Mutating a nanobody against a Bacillus DUF4258 protein

The target was the DUF4258 domain-containing protein from the Bacillus cereus group.

Target sequence: MSNSYFSYELSRIRKSLKEQRVLIGGHTELRCMKRGYFRKDIISCLNSGEITRVQNDSDDTKYIIEGEDSDGNPVVAVVAIRNMVEFDFKLVTFMPPVDNKRFSRVIGIKDTISYRVAI

Starting nanobody, numbered sequentially and not by an antibody scheme: QVQLVESGGGLVQAGGSLRLSCAASGRTDDIQWMGWFRQAPGKERESVAAIIWKSGKPHYADSVKGRFTISRDNSKNTVYLQMNSLKPEDTAVYYCAANVLKGGVPPSSTIYWGQGTQVTVSS

Backbone model:
């Protein structure tokens, strides 16, 4: 059967995750923390989710992954390709499927420094 | 439903150059990326370079950056690999690949492969 449910693409993203090559920008990470999402929630979604849409535009390609956080609640991750050959991806969005109120978390004084971390 | 035809392989001395091409035909409406893989005897197939079809953005393995250039001709559904400064370690069968998105419920993707073209780099 030539069809796959994005098994090749998901395996590449999951390999990237295991190798800590999935990056998250500082602003995206801060938004996740303010929404009450931790790294374990992102890992849960990427390891168990399914690609439901591919967005291509003139600037990049993104995979939309629908999965569950570590508590089993539905979440959506958007992963952009950084280097398809070296299995490098970037998490650009992580949110509930609908825009719900989110918990505020104490993160300390707001920091304007942007940073990237591998997950 | 997609056929890939490679050409351009051959024998070349170290330091030389070759240009590979690969034309896709058939149901090519939703190519997501095309690229090149290679396999040396006794080794696993490895990715070399890929180009995101809509954006034209190239991606490379670290081992070939600065020496190889992937490009495309969108109107011909053709991808090219310009290989410069070739080394004996580049000796392999080079395979063209195309990743094609297939619509439906649920949606999916399929990778199609060419038959391969031999590249041999002598010392």
């Amino acid at each position: 059967m030539s069809n796959s449910y994005f098994s090749y693409e998901l395996s590449r993203i999951r390999k990237s995750l295991k190798e800590q090559r999935v990056l998250i920008g500082g602003h995206t990470e801060l938004r996740c923390m303010k929404r009450g999402y931790f790294r374990k929630d992102i890992i849960s979604c990427l390891n168990s989710g399914e690609i439901t849409r591919v967005q291509n535009d003139s600037d990049d390609t993104k995979y939309i992954i629908e999965g569950e956080d570590s508590d089993g609640n539905p979440v959506v991750a958007v992963v952009a390709i950084r280097n398809m050959v070296e299995f490098d991806f970037k998490l650009v969005t992580f949110m509930p499927p609908v825009d719900n109120k989110r918990f505020s978390r104490v993160i300390g004084i707001k920091d304007t420094i942007s940073y990237r971390v591998a997950i | 439903q997609v056929q890939l035809v490679e050409s351009g392989g051959g024998l070349v001395q170290a330091g030389g150059s070759l240009r590979l091409s690969c034309a896709a035909s058939g149901r090519t409406d939703d190519i997501q990326w095309m690229g090149w893989f290679r396999q040396a005897p006794g080794k696993e197939r490895e990715s070399v370079a890929a180009i995101i079809w809509k954006s034209g953005k190239p991606h490379y393995a670290d081992s070939v950056k600065g020496r190889f250039t992937i490009s495309r001709d969108n109107s011909k559904n053709t991808v090219y690999l310009q290989m410069n400064s070739l080394k004996p370690e580049d000796t392999a069968v080079y395979y063209c690949a195309a990743n094609v998105l297939k619509g439906g419920v649920p949606p999916s993707s399929t990778i199609y492969w060419g038959q391969g073209t031999q590249v041999t780099v002598s010392s």

All structures and outcomes here were computed, and none was confirmed by experiment.

Trial 1. S109E changed a serine in the binder's CDR3 loop that hydrogen-bonded to E9, on a target helix. The predicted verdict on binding was much worse than for the starting design, which remained the incumbent, or best design so far. The mutant could not be placed reliably on the target. Glutamate probably failed on two counts: it removed a hydrogen-bond donor and brought a negative charge up to another carboxylate.

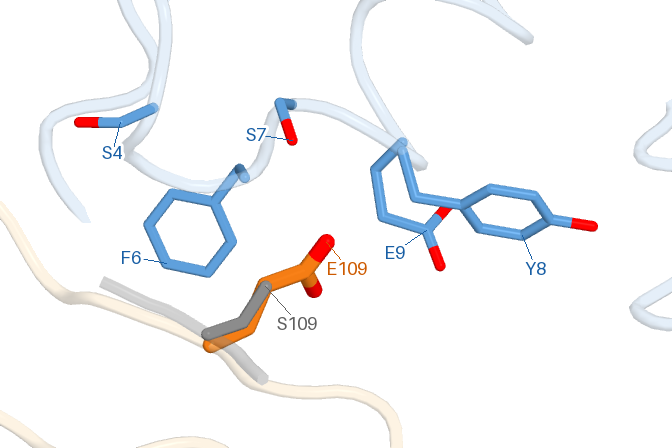
S109E is shown near target F6, Y8 and E9, with the old side chain gray, the new one orange and target residues blue. In every panel, a dashed line is a polar contact in that particular model; the text follows the consensus of the predictions, so the two can differ.

Trial 2. L101F put an aromatic ring in place of a CDR3 leucine that had no consistent target contact. By prediction, it rendered the binder far less potent at binding than the incumbent. No dependable binding arrangement emerged, and the leucine's contacts did not explain the loss.

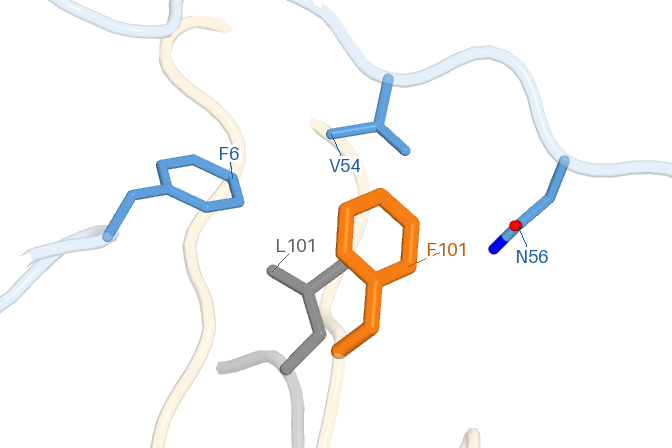
L101F is shown with target F6, V54 and N56.

Trial 3. Consider L101P, which replaced the same leucine, still without a regular target partner, with proline. Expected affinity fell sharply relative to the incumbent, and the binder's position became uncertain. Proline restricts the backbone and lacks an amide hydrogen, but since phenylalanine also fared badly, the loop may have depended more generally on leucine's shape.

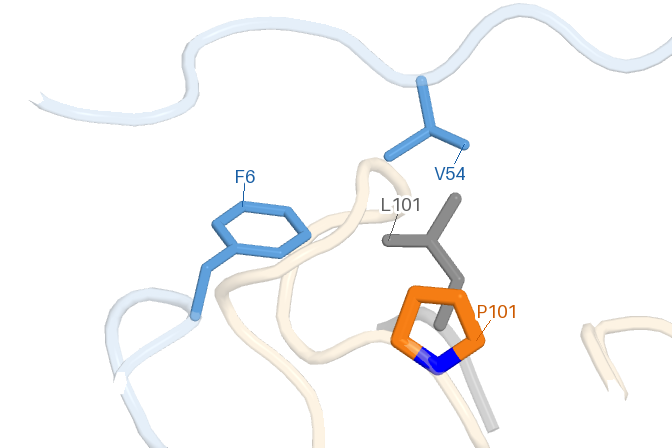
L101P is overlaid on the earlier pose beside target F6 and V54.

Trial 4. S108T added a methyl group to a CDR3 serine that only grazed the target loop residues Y5 and F6. The computed verdict was that binding worsened greatly. No new contacts could be assigned with confidence. Threonine branches next to the backbone, so even this small addition may have crowded the loop or changed its preferred conformation.

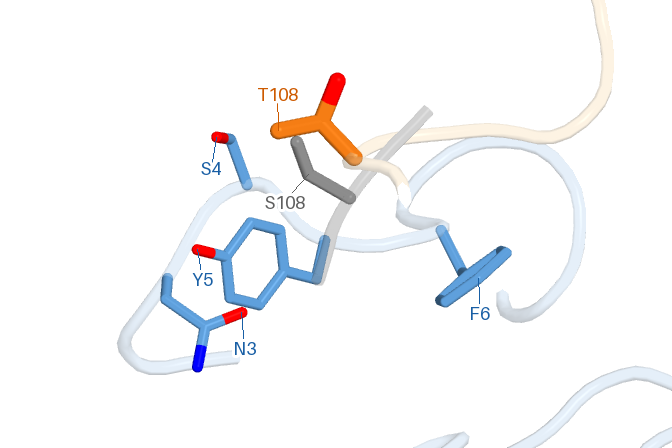
S108T is shown with target N3, S4, Y5 and F6.

Trial 5. P107M+S108N+T110N altered three CDR3 residues. P107 and S108 had brushed target Y5 and F6, while T110 had no lasting contact. Together the mutations rendered the binder much less potent in predicted binding than the incumbent, with no trustworthy placement. Losing the proline could have loosened the loop, but no single mutation could be blamed.

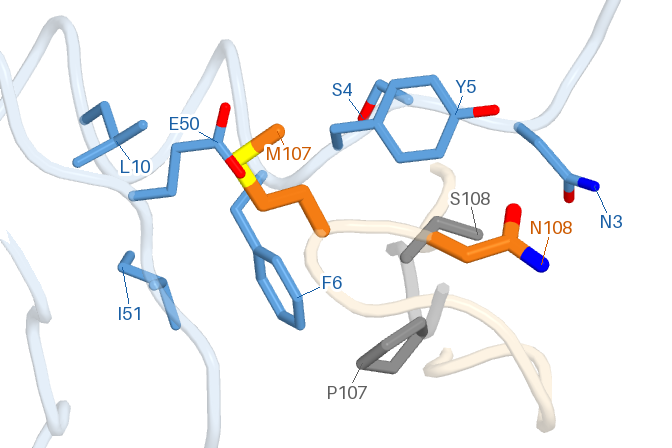
P107M+S108N is overlaid on the earlier pose near target Y5, F6, L10 and I51.

Trial 6. Consider S55D+L101V+S108D. Neither S55 in CDR2 nor L101 in CDR3 had held a target contact, and S108 had lightly touched target Y5 and F6. Modelled affinity was lowered relative to the incumbent, though less drastically than in the preceding trials. The complex was again poorly defined. Two added carboxylates may have suited this acidic target surface badly, although the change at L101 was also a suspect.

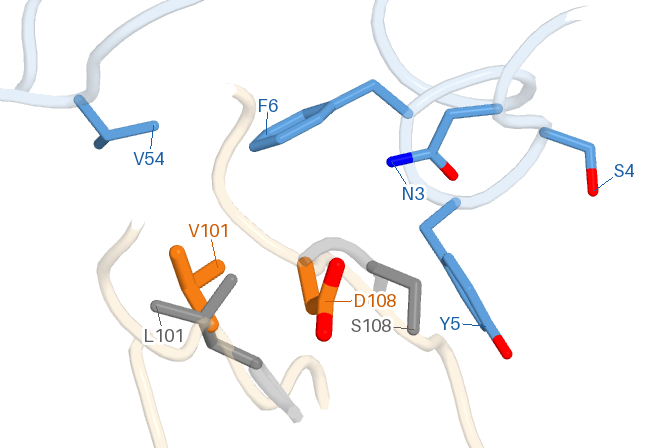
L101V+S108D is shown with target Y5, F6 and V54.

Trial 7. S108W placed the largest side chain where the binder's serine had skimmed target Y5 and F6. The verdict on predicted binding was a steep decline. No reliable arrangement supported the stacking that nearby aromatic rings might seem to invite. Taken with S108T, the result suggested that this CDR3 position had little tolerance for extra bulk.

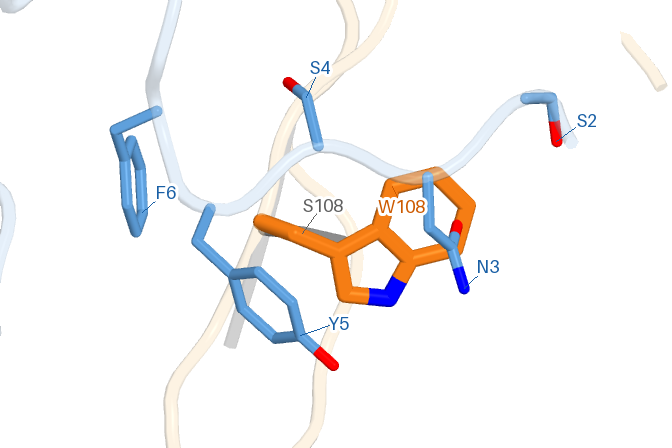
S108W is overlaid on the earlier pose near target N3, S4, Y5 and F6.

Trial 8. A50H+K54Y+S108V spanned two binder loops. In CDR2, A50 had rested against target V85 and K54 had no stable partner; in CDR3, S108 had just reached target Y5 and F6. The combination left the binder far less potent at binding than the incumbent, as computed, and without a clear docking position. Histidine might have crowded V85, and valine shares threonine's branching, but neither effect was isolated.

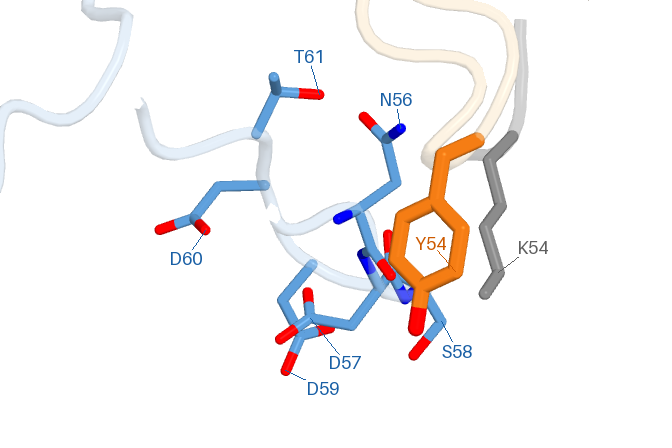
K54Y is overlaid on the earlier pose beside target N56 through T61.

Trial 9. Consider L101M, a conservative exchange at the CDR3 leucine that lacked a persistent target contact. Predicted affinity dropped far below the incumbent's, and the interface could not be resolved with confidence. Methionine is hydrophobic and similar in size, but unbranched and more flexible. Its failure strengthened the inference that leucine's particular shape mattered here.

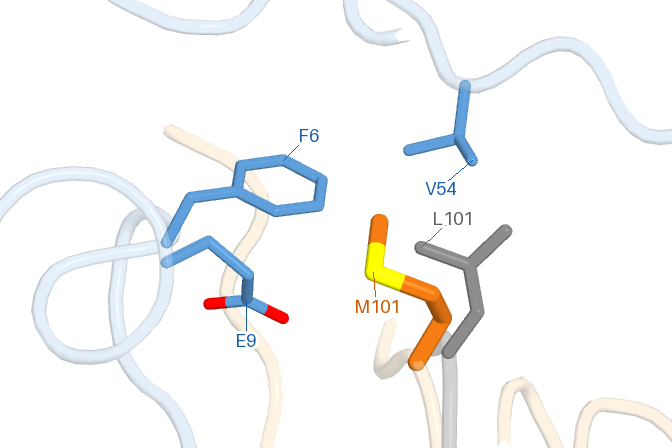
L101M is overlaid on the earlier pose near target F6, E9 and V54.

Trial 10. W33I+H59Q+L101W changed one residue in each CDR. Binder W33 had packed against target M84 and binder H59 against target N83, while L101 had no settled contact. The modelled verdict was much weaker binding, with no credible placement. Removing two rings from beside one target loop plausibly cost packing, although replacing L101 alone had already been enough for large losses.

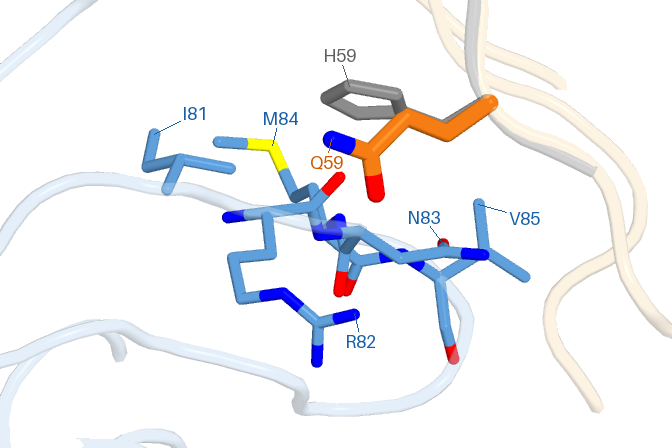
H59Q is overlaid on the earlier pose beside target I81 through V85.

Trial 11. Q32L replaced a CDR1 glutamine that made only glancing contact with N56, on a target strand. It rendered the binder more potent in predicted binding than the incumbent. L32 packed against N56 and the binder shifted, bringing its P107 against target T52 and its S108 against target Y5. Leucine is cheaper to bury than a polar amide, and may have let the binder settle closer, with benefits reaching CDR3. Q32L was carried forward in the new incumbent.

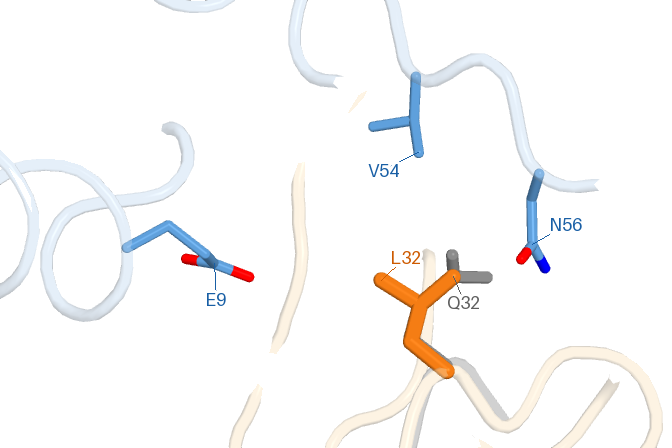
Q32L is shown with target E9, V54 and N56.

Trial 12. Consider L32P+K57R+L101P. In the new incumbent, binder L32 lay against target N56, K57 in CDR2 hydrogen-bonded to the backbone of target D59, and L101 now packed against target F6. Expected affinity was greatly lowered, and no dependable complex emerged. The prolines probably removed packing and constrained two loops, while arginine's own effect could not be separated out.

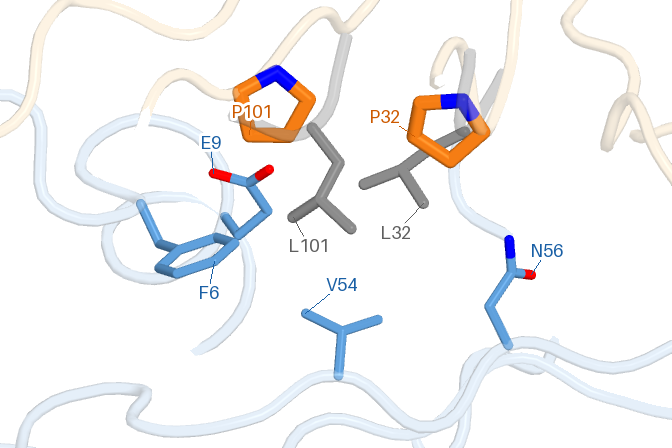
L32P+L101P is overlaid on the earlier pose near target F6, V54 and N56.

Trial 13. P106R exchanged a CDR3 proline that leaned on target Y5 for a long, charged residue. The predicted verdict on binding was roughly steady, so the incumbent kept its proline. R106 also packed against Y5. Arginine can lie along an aromatic ring, which may explain how such a different side chain preserved the contact without adding an advantage.

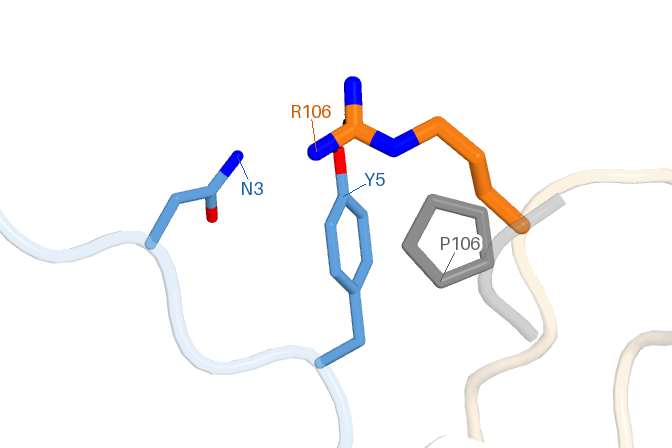
P106R is shown with target N3 and Y5.

Trial 14. L32R+W33F+G56D altered CDR1 and CDR2. Binder L32 had contacted target N56, W33 had packed against target Y8 and M84, and G56 had no regular partner. In the prediction, this set rendered the binder much less potent at binding than the incumbent, and its placement was uncertain. Burying arginine, shrinking the aromatic ring or adding an acid near the target's aspartate-rich loop could each have contributed.

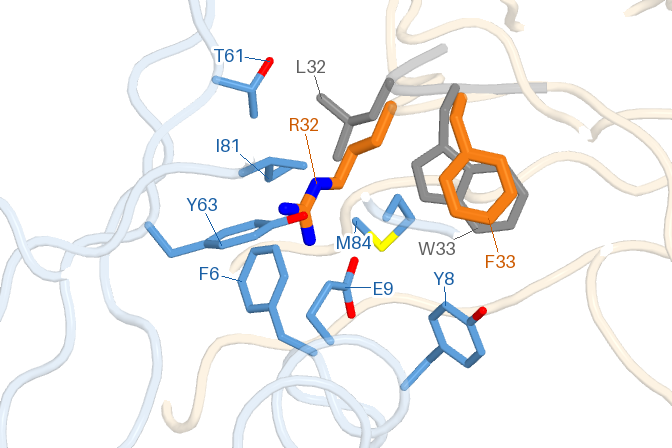
L32R+W33F is overlaid on the earlier pose near target Y8, E9, Y63 and M84.

Trial 15. Consider L32R+L101F+P106T, at binder residues that had packed against target N56, F6 and Y5, respectively. Computed affinity fell far below the incumbent's, leaving no reliable contacts to inspect. L101F had been damaging alone in the starting design, and L32R had appeared in another losing set. Both were plausible causes, so little could be learned about P106T.

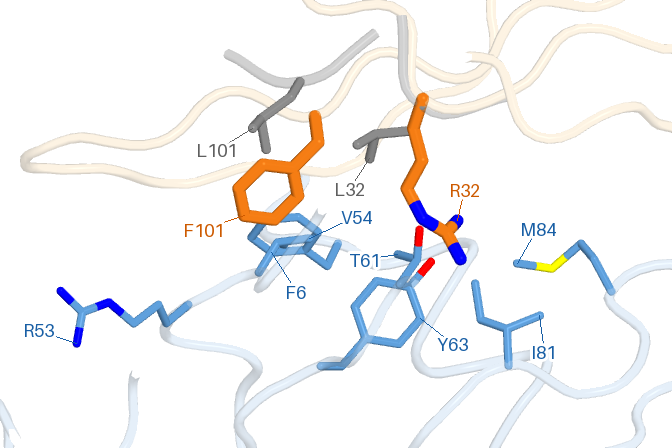
L32R+L101F is overlaid on the earlier pose near target F6, V54 and Y63.

Trial 16. M34I+I52D+K102L touched all three CDRs. Binder I52, in CDR2, had only brushed target T61, while M34 and K102 had no sustained contact. The predicted verdict was improved binding, and all three mutations joined Q32L in the incumbent. D52 hydrogen-bonded to T61, whereas I34 and L102 still lacked steady partners. Binder S55 gained packing against target S58 and D59, and binder H59 traded a hydrogen bond to the backbone of target M84 for packing against that residue. Binder W33 lost its packing with target Y8, and binder K54 its hydrogen bond to the backbone of target N56. Aspartate accepting a bond from the threonine hydroxyl was the most visible explanation, but it was never tested alone, and the other mutations may have helped shape the loops.

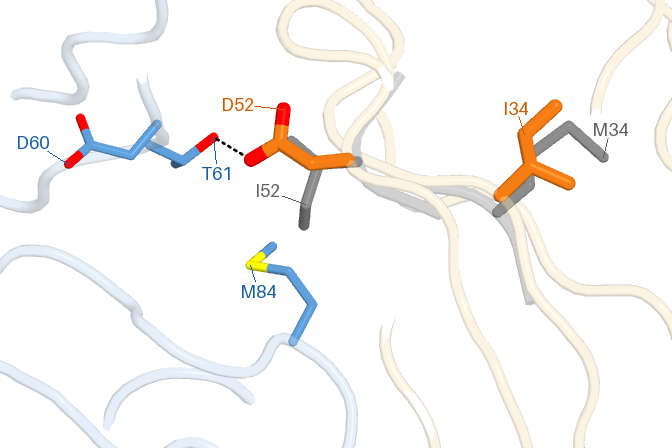
M34I+I52D is shown with target D60, T61 and M84.

Trial 17. L32F+P107T+S109Q changed binder residues in CDR1 and CDR3. L32 had packed against target V54 and N56, and P107 against target F6 and T52. S109 had touched target F6, hydrogen-bonded to E9 and shared a backbone-to-backbone hydrogen bond with Y5. The mutations rendered the binder far less potent in modelled binding than the incumbent, with no well-defined complex. Larger side chains at 32 and 109 may have overfilled their sites, and losing proline may have relaxed CDR3, but these effects were not separated.

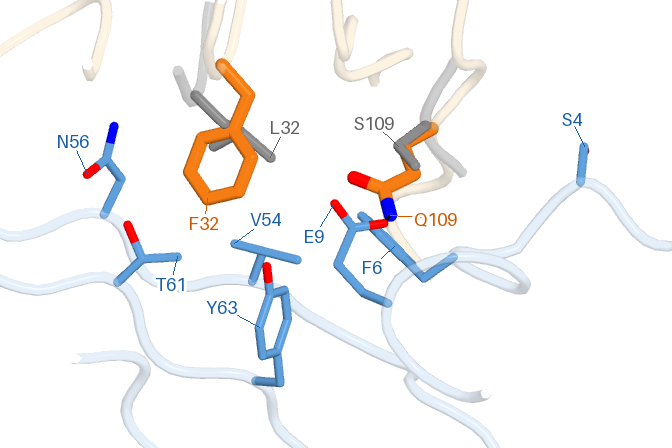
L32F+S109Q is shown with target F6, E9, V54 and N56.

The best design overall came from trial 16 and carried Q32L+M34I+I52D+K102L. It was predicted to bind far better than the starting nanobody, and its interface was modelled with confidence.

Final sequence: QVQLVESGGGLVQAGGSLRLSCAASGRTDDILWIGWFRQAPGKERESVAAIDWKSGKPHYADSVKGRFTISRDNSKNTVYLQMNSLKPEDTAVYYCAANVLLGGVPPSSTIYWGQGTQVTVSS

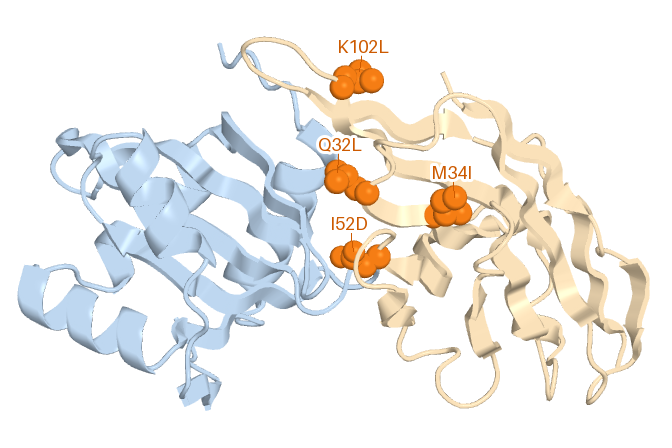
The whole final complex is shown with the target pale blue, the binder pale orange and side chains that differ from the start as orange spheres.

The predictions favored a binder whose CDR3 fitted closely around target Y5, F6, Y8 and E9. That meant leucine at binder position 101 against F6 and V54, proline at 107 against F6 and T52, a small serine at 108 beside Y5, and hydrophobic I111 against Y8. The binder's neutral, polar S109 and N99 supplied hydrogen bonds to E9. Position 106 accepted either proline or arginine against Y5.

In CDR1, the favored design used a medium-sized aliphatic residue at 32 against target V54 and N56, and kept W33 against target M84. In CDR2, it had a short hydrogen-bond acceptor at 52 for target T61, introduced together with I34 and L102. Binder K54, S55 and K57 followed the target from N56 to D59, and binder H59 met target R82 through M84, although none of these was mutated alone. The binder's framework D62 made a backbone hydrogen bond to target E86 despite their like charges.

The predictions argued most directly against an acid at binder position 109, extra bulk at 108 and replacement of L101, even conservatively. Evidence against proline, arginine or phenylalanine at 32, or a smaller residue at 33, was weaker because it came only from combined mutations. Overall, they favored preserving the CDR3 residues that faced the target while refining the fit of CDR1 and CDR2.